Researcher: The target is Rof, a transcriptional antiterminator from Gammaproteobacteria incertae sedis: MSDDYTPIDCGLYSRFEVAIMHRCRLRLSWSDVTGTAHIDTVMPLDLETREGSEYLIAESSLGDAIRLRLDLITSFDPVDECIE

The starting design is a 93-residue minibinder: SAHMLVAIEMVRRAPSQIARASEGDRRMVLQRYQRVLRNWAAKHGLPPGFVRAIERALQVLRGMVEEGPDSPRLIREHEESIAELEREEAAAQ

Folding the sequences together gives this model.
Amino acid sequence: MSDDYTPIDCGLYSRFEVAIMHRCRLRLSWSDVTGTAHIDTVMPLDLETREGSEYLIAESSLGDAIRLRLDLITSFDPVDECIE
Amino acid sequence: SAHMLVAIEMVRRAPSQIARASEGDRRMVLQRYQRVLRNWAAKHGLPPGFVRAIERALQVLRGMVEEGPDSPRLIREHEESIAELEREEAAAQ
């Protein structure tokens, strides 16, 4: 495992899975690799494992595809109803 | 219950996640599903028969990592593990 990526808690991971299954929009905040903070309401689309890291694939509020490393996501609030 | 249906869908999605991952990442994907499904079952107190079916499904997924996700035998075994989970879900109402 690289020094950069820290696997997130399995409970948190399952919340992303549920949100994807149920098409629940999420209000996310995250830090990019430069340390800049971001906030957006996204539609979570998928999860991806690549090169030892885990990513959320989502559609931004502007309609752009974004790819967010899970350990850089700092807060997570469903906007729509979700099973947890 | 709704929590068992979520677990079934996690198991249903897992083979494609393994197949899409590079060979070097497939063990990580398997380990993620092992921890996630076991935690989900414990958190929501899922019935013992359903939990045993989860463990059998995880054995099939391990086979897909070790032998390759495209094995027709393992694809059939995965389908059977889904059917078993569905039977256990129905039995628990």

Where does it sit?

Modeller: Two binder helices cover a helical face of Rof, from Cys10 to Met21, and neighbouring strands carrying the acidic Asp46 and Glu54. All structures and outcomes here are computed predictions, with no binding measured.

Researcher: The first trial swaps binder residues Glu9→His, Arg20→Met and Val36→Ile. Glu9 touches Rof's Met21, Arg20 salt-bridges its Asp46, and Val36 rests on its Cys10 and Tyr13. If built, would this beat the starting baseline?

Modeller: Probably not; it is predicted to fall far short, with no reliable placement. Losing the salt bridge or crowding position 36 could be responsible.

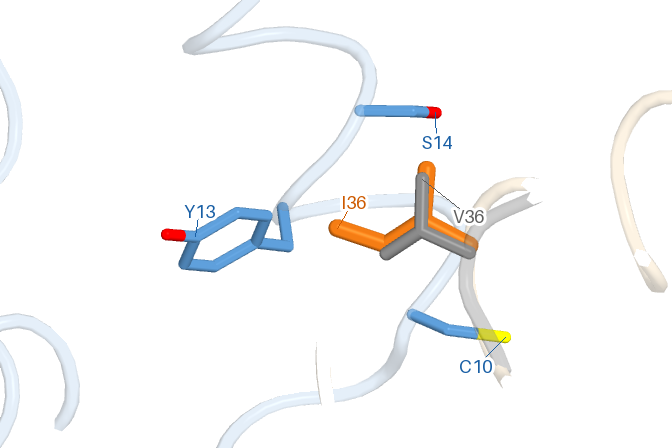
Val36→Ile, overlaid on the earlier pose, with the old side chain gray, the new one orange and Rof's Cys10, Tyr13 and Ser14 blue. Only one of the repeated predictions is pictured each time, with dashes for its possible hydrogen bonds; the text follows the consensus of the predictions, so the two can differ.

Researcher: Binder Gln17 hydrogen-bonds to Rof's Asp46, Met28 lies against its Tyr5, Thr49, Gly52 and Glu54, and Asn39 meets its Cys10. Do Gln17→Arg, Met28→Phe and Asn39→Val make the binder stickier?

Modeller: Yes, predicted stickier, and all three enter the baseline. Arg17 pairs with Rof's Glu17 and Asp46 and touches its Leu47, while Phe28 meets its Pro7, Thr49 and Glu54. Val39 makes no lasting contact, and binder Arg13 loses its bridge to Rof's Glu17. Added positive charge may suit those acids, but no swap is isolated.

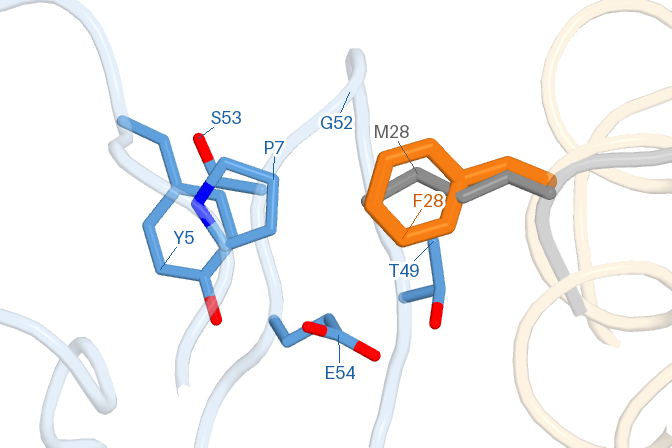
Met28→Phe beside Rof's Tyr5, Pro7, Thr49 and Glu54.

Researcher: Binder Glu9 touches Rof's Met21, loop residue Ala21 grazes its Thr49, and Val36 sits on its Cys10 and Tyr13. Quick check on Glu9→Trp, Ala21→Tyr and Val36→Asp: gain, loss, or wash?

Modeller: A large predicted loss, without a dependable pose. Burying aspartate's charge in a nonpolar contact is one plausible cost.

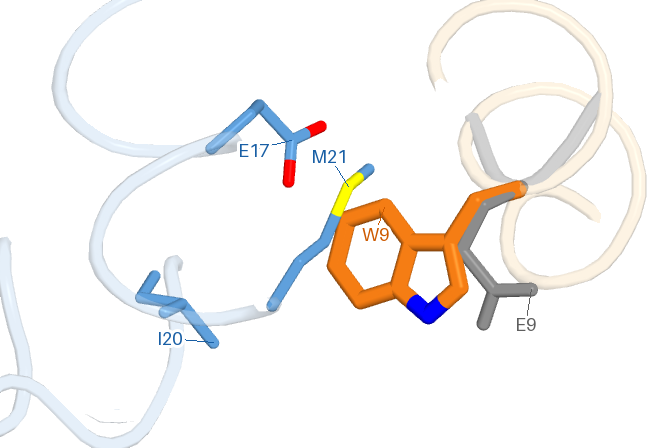
Glu9→Trp, overlaid on the earlier pose, near Rof's Glu17, Ile20 and Met21.

Researcher: Good or bad for binding: Glu9→Lys, Ala21→Pro and Phe28→His? The first two sit by Rof's Met21 and Thr49, respectively; Phe28 covers its Pro7, Thr49 and Glu54.

Modeller: Very bad, as modelled, and no convincing complex emerges. Proline may distort the binder's loop, and polar histidine may pack less well.

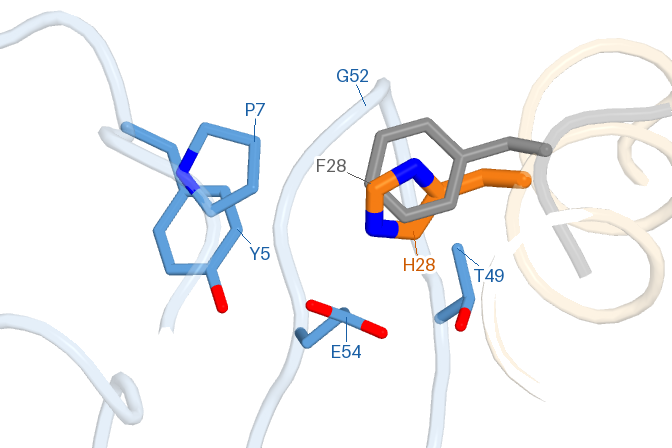
Phe28→His, overlaid on the earlier pose, near Rof's Pro7, Thr49 and Glu54.

Researcher: Binder Met10 brushes Rof's Ser14, Glu17 and Met21, and Val29 touches its Thr49. Arg32 hydrogen-bonds to Rof's Ile8 backbone, lies on its Tyr13 and salt-bridges its Glu54. Would a variant with Met10→Arg, Val29→Thr and Arg32→Glu beat the baseline?

Modeller: Probably not; predicted binding is far worse and the placement uncertain. Reversing the charge beside Rof's Glu54 likely turns attraction into repulsion.

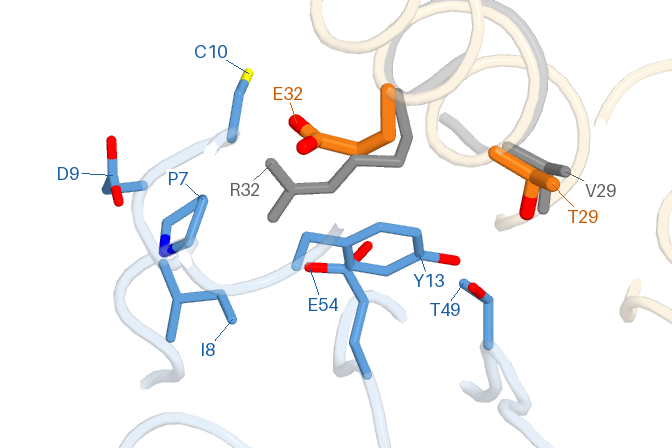
Arg32→Glu and Val29→Thr, overlaid on the earlier pose, near Rof's Ile8, Tyr13, Thr49 and Glu54.

Researcher: Binder Arg13 now leans on Rof's Met21 and Val29 on its Thr49, while Val39 lacks a regular partner. Do Arg13→Tyr, Val29→Ala and Val39→Ser make it stickier?

Modeller: No, much less sticky in the prediction. There are no trustworthy contacts to explain why, though alanine may leave a gap over Rof's Thr49.

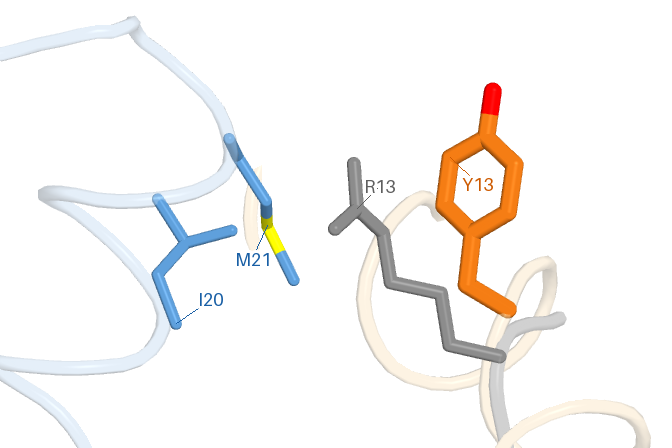
Arg13→Tyr beside Rof's Ile20 and Met21.

Researcher: In the binder's second helix, Phe28 covers Rof's Pro7, Thr49 and Glu54, Arg32 holds its Ile8, Tyr13 and Glu54, and Val36 meets its Cys10 and Tyr13. Phe28→Ile, Arg32→Leu and Val36→Tyr: gain, loss, or wash?

Modeller: A heavy computed loss, leaving the pose unresolved. Leucine cannot supply arginine's polar bonds, and tyrosine may overfill valine's space.

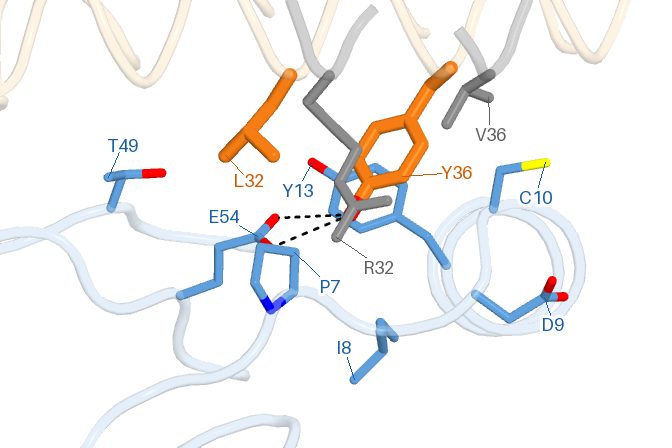
Arg32→Leu and Val36→Tyr near Rof's Ile8, Cys10, Tyr13 and Glu54.

Researcher: Binder Arg20 pairs with Rof's Asp46, Ala21 skims its Thr49, and Arg32 engages its Ile8, Tyr13 and Glu54. Are Arg20→Met, Ala21→Gly and Arg32→Leu good or bad for binding?

Modeller: Bad, by a wide predicted margin, with no settled placement. Removing two salt bridges to an acidic surface is the likely cause.

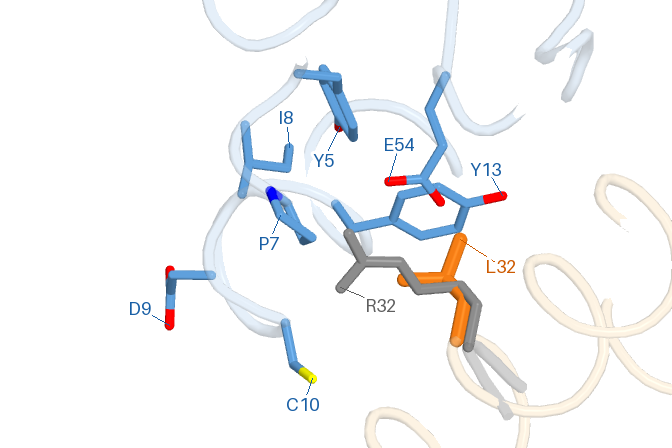
Arg32→Leu, overlaid on the earlier pose, near Rof's Ile8, Tyr13 and Glu54.

Researcher: Binder Arg17 reaches Rof's Glu17, Asp46 and Leu47, Phe28 meets its Pro7, Thr49 and Glu54, and Lys43 holds nothing consistently. Would Arg17→Gln, Phe28→Met and Lys43→Glu beat the baseline?

Modeller: Probably not; they are predicted about even, so the baseline stays. Gln17 hydrogen-bonds to Rof's Asp46 and Leu47 backbone, and Met28 regains its original contacts. Binder Arg13 now bridges Rof's Glu17 and Asp46, perhaps standing in for the missing arginine.

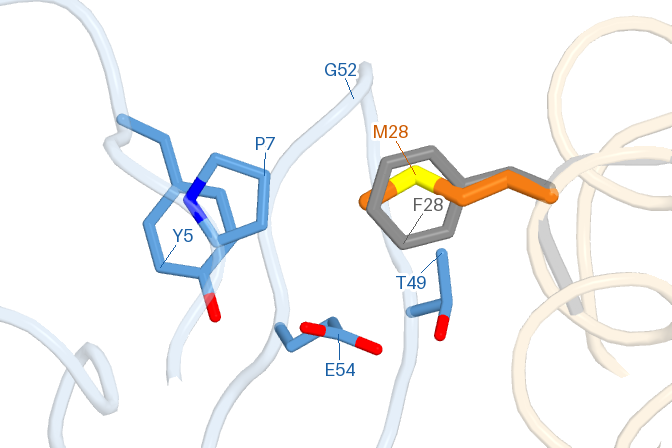
Phe28→Met beside Rof's Tyr5, Thr49, Gly52 and Glu54.

Researcher: Do Arg17→Lys, Arg32→Gln and Val36→Trp make the binder stickier? Arg17 bridges Rof's Glu17 and Asp46, Arg32 bridges its Glu54, and Val36 nestles against its Cys10 and Tyr13.

Modeller: No, it is expected to be far less sticky, and its position is unclear. Glutamine forfeits a salt bridge, and tryptophan is probably too bulky here.

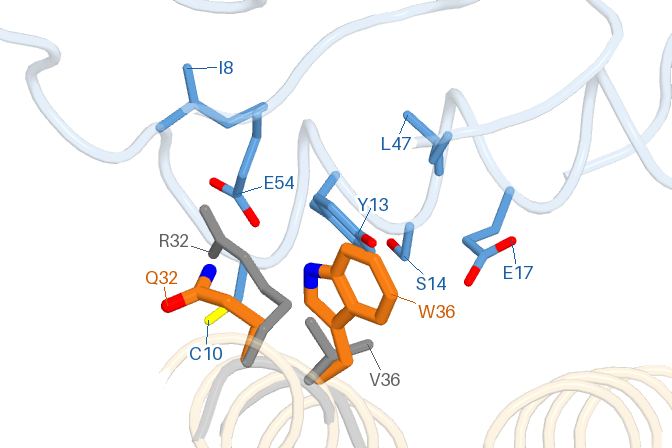
Val36→Trp and Arg32→Gln, overlaid on the earlier pose, near Rof's Cys10, Tyr13 and Glu54.

Researcher: Binder Met10 grazes Rof's Ser14, Glu17 and Met21, Tyr33 hydrogen-bonds to its Glu17, and Arg35 touches its Cys10. Met10→Glu, Tyr33→Val and Arg35→Lys: gain, loss, or wash?

Modeller: A predicted wash, so none is kept. Glu10 sits against Rof's like-charged Glu17, Val33 loses contact, and Lys35 still touches Rof's Cys10. Binder Arg13 gains bonds to Rof's Asp46 and Leu45 backbone, which may offset the costs.

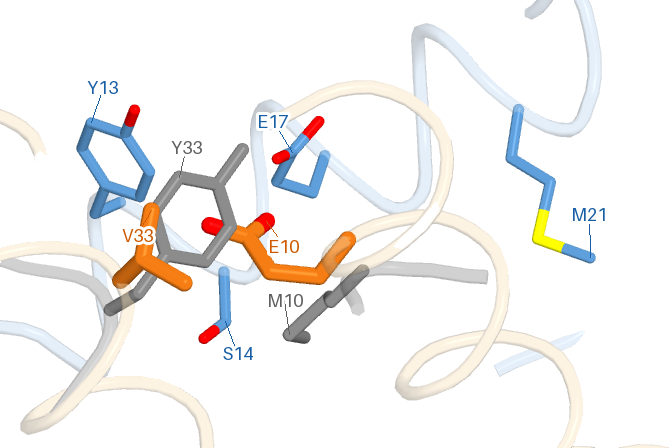
Met10→Glu and Tyr33→Val near Rof's Ser14, Glu17 and Met21.

Researcher: Binder Glu9 touches Rof's Met21, and Arg17 pairs with its Glu17 and Asp46. Asp25 lies along Rof's Thr49 to Glu51, hydrogen-bonding to its Glu51 and Gly52 backbone. Good or bad: Glu9→Leu, Arg17→Ser and Asp25→Glu?

Modeller: Very bad for predicted binding, with no credible pose. Serine is probably too short to span the acids, while glutamate may overshoot the backbone bonds.

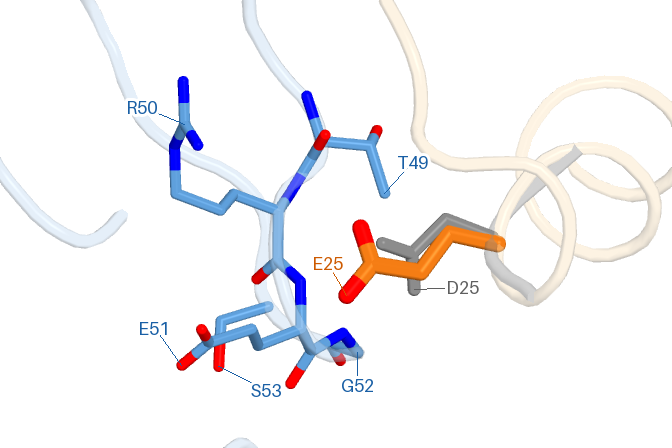
Asp25→Glu, overlaid on the earlier pose, beside Rof's Thr49 to Ser53.

Researcher: Binder Val6 rests on Rof's Val18 and Met21, Arg13 on its Met21, and Arg35 on its Cys10. If built, would a variant with Val6→Pro, Arg13→Gly and Arg35→Tyr beat the baseline?

Modeller: Probably not; it is predicted to fall short. Pro6 only brushes Rof's Met21 and His22, Gly13 loses contact, and Tyr35 stays on Rof's Cys10. Packing shifts from Rof's strand region toward its helix. Proline and glycine may destabilize the binder's first helix.

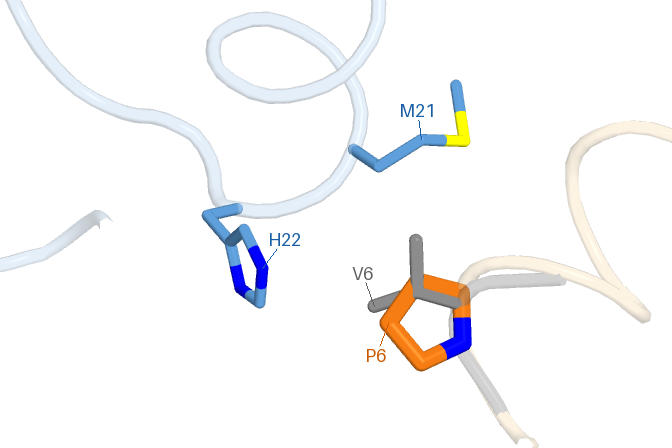
Val6→Pro near Rof's Met21 and His22, with the old binder overlaid on the new pose.

Researcher: Binder Arg17 contacts Rof's Glu17, Asp46 and Leu47, Phe28 covers its Pro7, Thr49 and Glu54, and Val39 has no stable partner. Do Arg17→Asn, Phe28→Met and Val39→Ser make it stickier?

Modeller: No, far less sticky as modelled. Asn17 scarcely reaches Rof's Asp46 and Leu47, Met28 resumes its earlier contacts, and Ser39 stays unengaged. Binder Tyr33 also loses its hydrogen bond. Short, neutral asparagine may serve the acidic patch poorly.

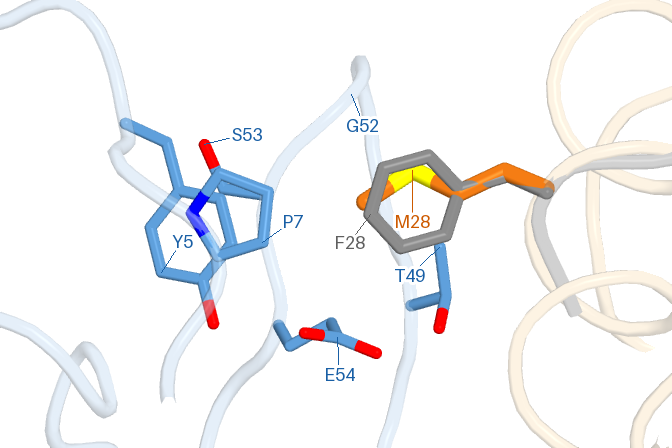
Phe28→Met near Rof's Tyr5, Pro7, Thr49 and Glu54.

Researcher: Binder Phe28 lies on Rof's Pro7, Thr49 and Glu54, Val29 shares that Thr49, and Val39 remains unengaged. Phe28→Met, Val29→Ile and Val39→Trp: gain, loss, or wash?

Modeller: A predicted gain, and all three join the baseline. Met28 contacts Rof's Tyr5, Thr49, Gly52 and Glu54, Ile29 keeps its Thr49, and Trp39 reaches its Cys10 and Gly11, although binder Tyr33's hydrogen bond goes. The larger side chains at 29 and 39 plausibly bury more surface, but their effects cannot be separated.

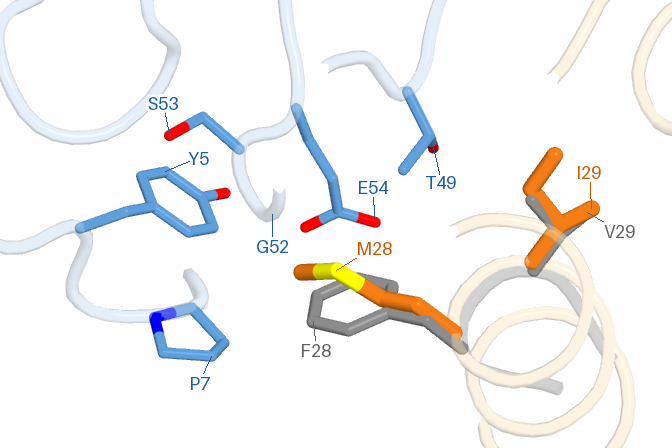
Phe28→Met and Val29→Ile beside Rof's Tyr5, Thr49, Gly52 and Glu54.

Researcher: Binder Val6 touches Rof's Val18 and Met21, Arg17 its Glu17, Asp46 and Leu47, and Trp39 its Cys10 and Gly11. Good or bad for binding: Val6→Leu, Arg17→Trp and Trp39→Phe?

Modeller: Bad, with a large predicted drop and no reliable complex, so the baseline stands. Trading two salt bridges for a bulky, uncharged ring probably contributes.

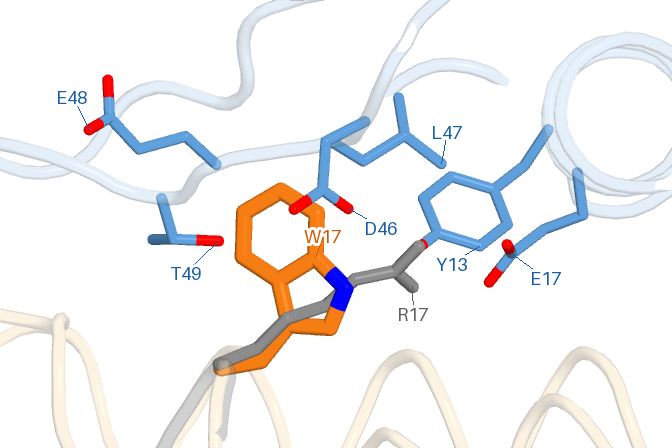
Arg17→Trp, overlaid on the earlier pose, near Rof's Glu17, Asp46 and Leu47.

Researcher: Which design comes out best overall?

Modeller: The one carrying Gln17→Arg, Val29→Ile and Asn39→Trp relative to the start. It has a confidently modelled interface and is predicted to bind far better than the starting design: SAHMLVAIEMVRRAPSRIARASEGDRRMILQRYQRVLRWWAAKHGLPPGFVRAIERALQVLRGMVEEGPDSPRLIREHEESIAELEREEAAAQ

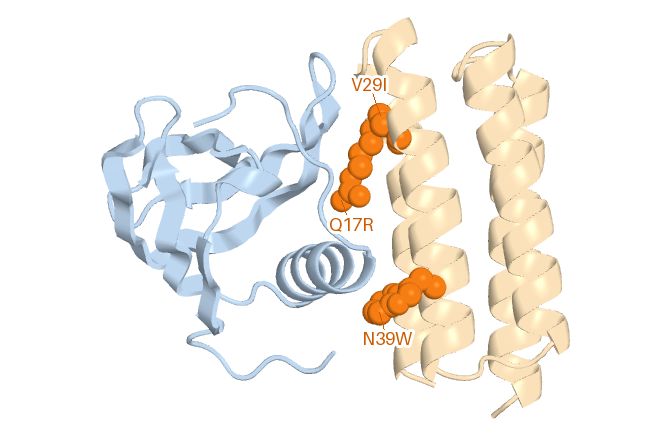
The final complex, with Rof pale blue, the binder pale orange and side chains that differ from the start as orange spheres.

Researcher: What does this target want from a binder?

Modeller: The predictions favor positive charge facing Rof's acids: binder Arg17 and Arg20 at its Glu17 and Asp46 patch, and Arg32 at its Glu54 and Ile8 backbone. Glutamine at 17 also appears workable when binder Arg13 covers that patch. Binder Asp25 supplies short-reach hydrogen bonds to Rof's loop backbone.

For packing, they favor binder Met28 and Ile29 over Rof's Thr49, compact Val36 against its Cys10 and Tyr13, broad Trp39 over its Cys10 and Gly11, and Val6 on its Val18 and Met21. Binder positions 10, 33, 35 and 43 look more tolerant.

They disfavor designs that remove Arg20 or Arg32, put short or aromatic residues at 17, add bulk or charge at 36, or place helix breakers in the first helix. Every variant replacing binder Glu9 or Ala21 also fares poorly, though their contacts hardly explain it. Because the swaps come in groups, each of these preferences remains an inference.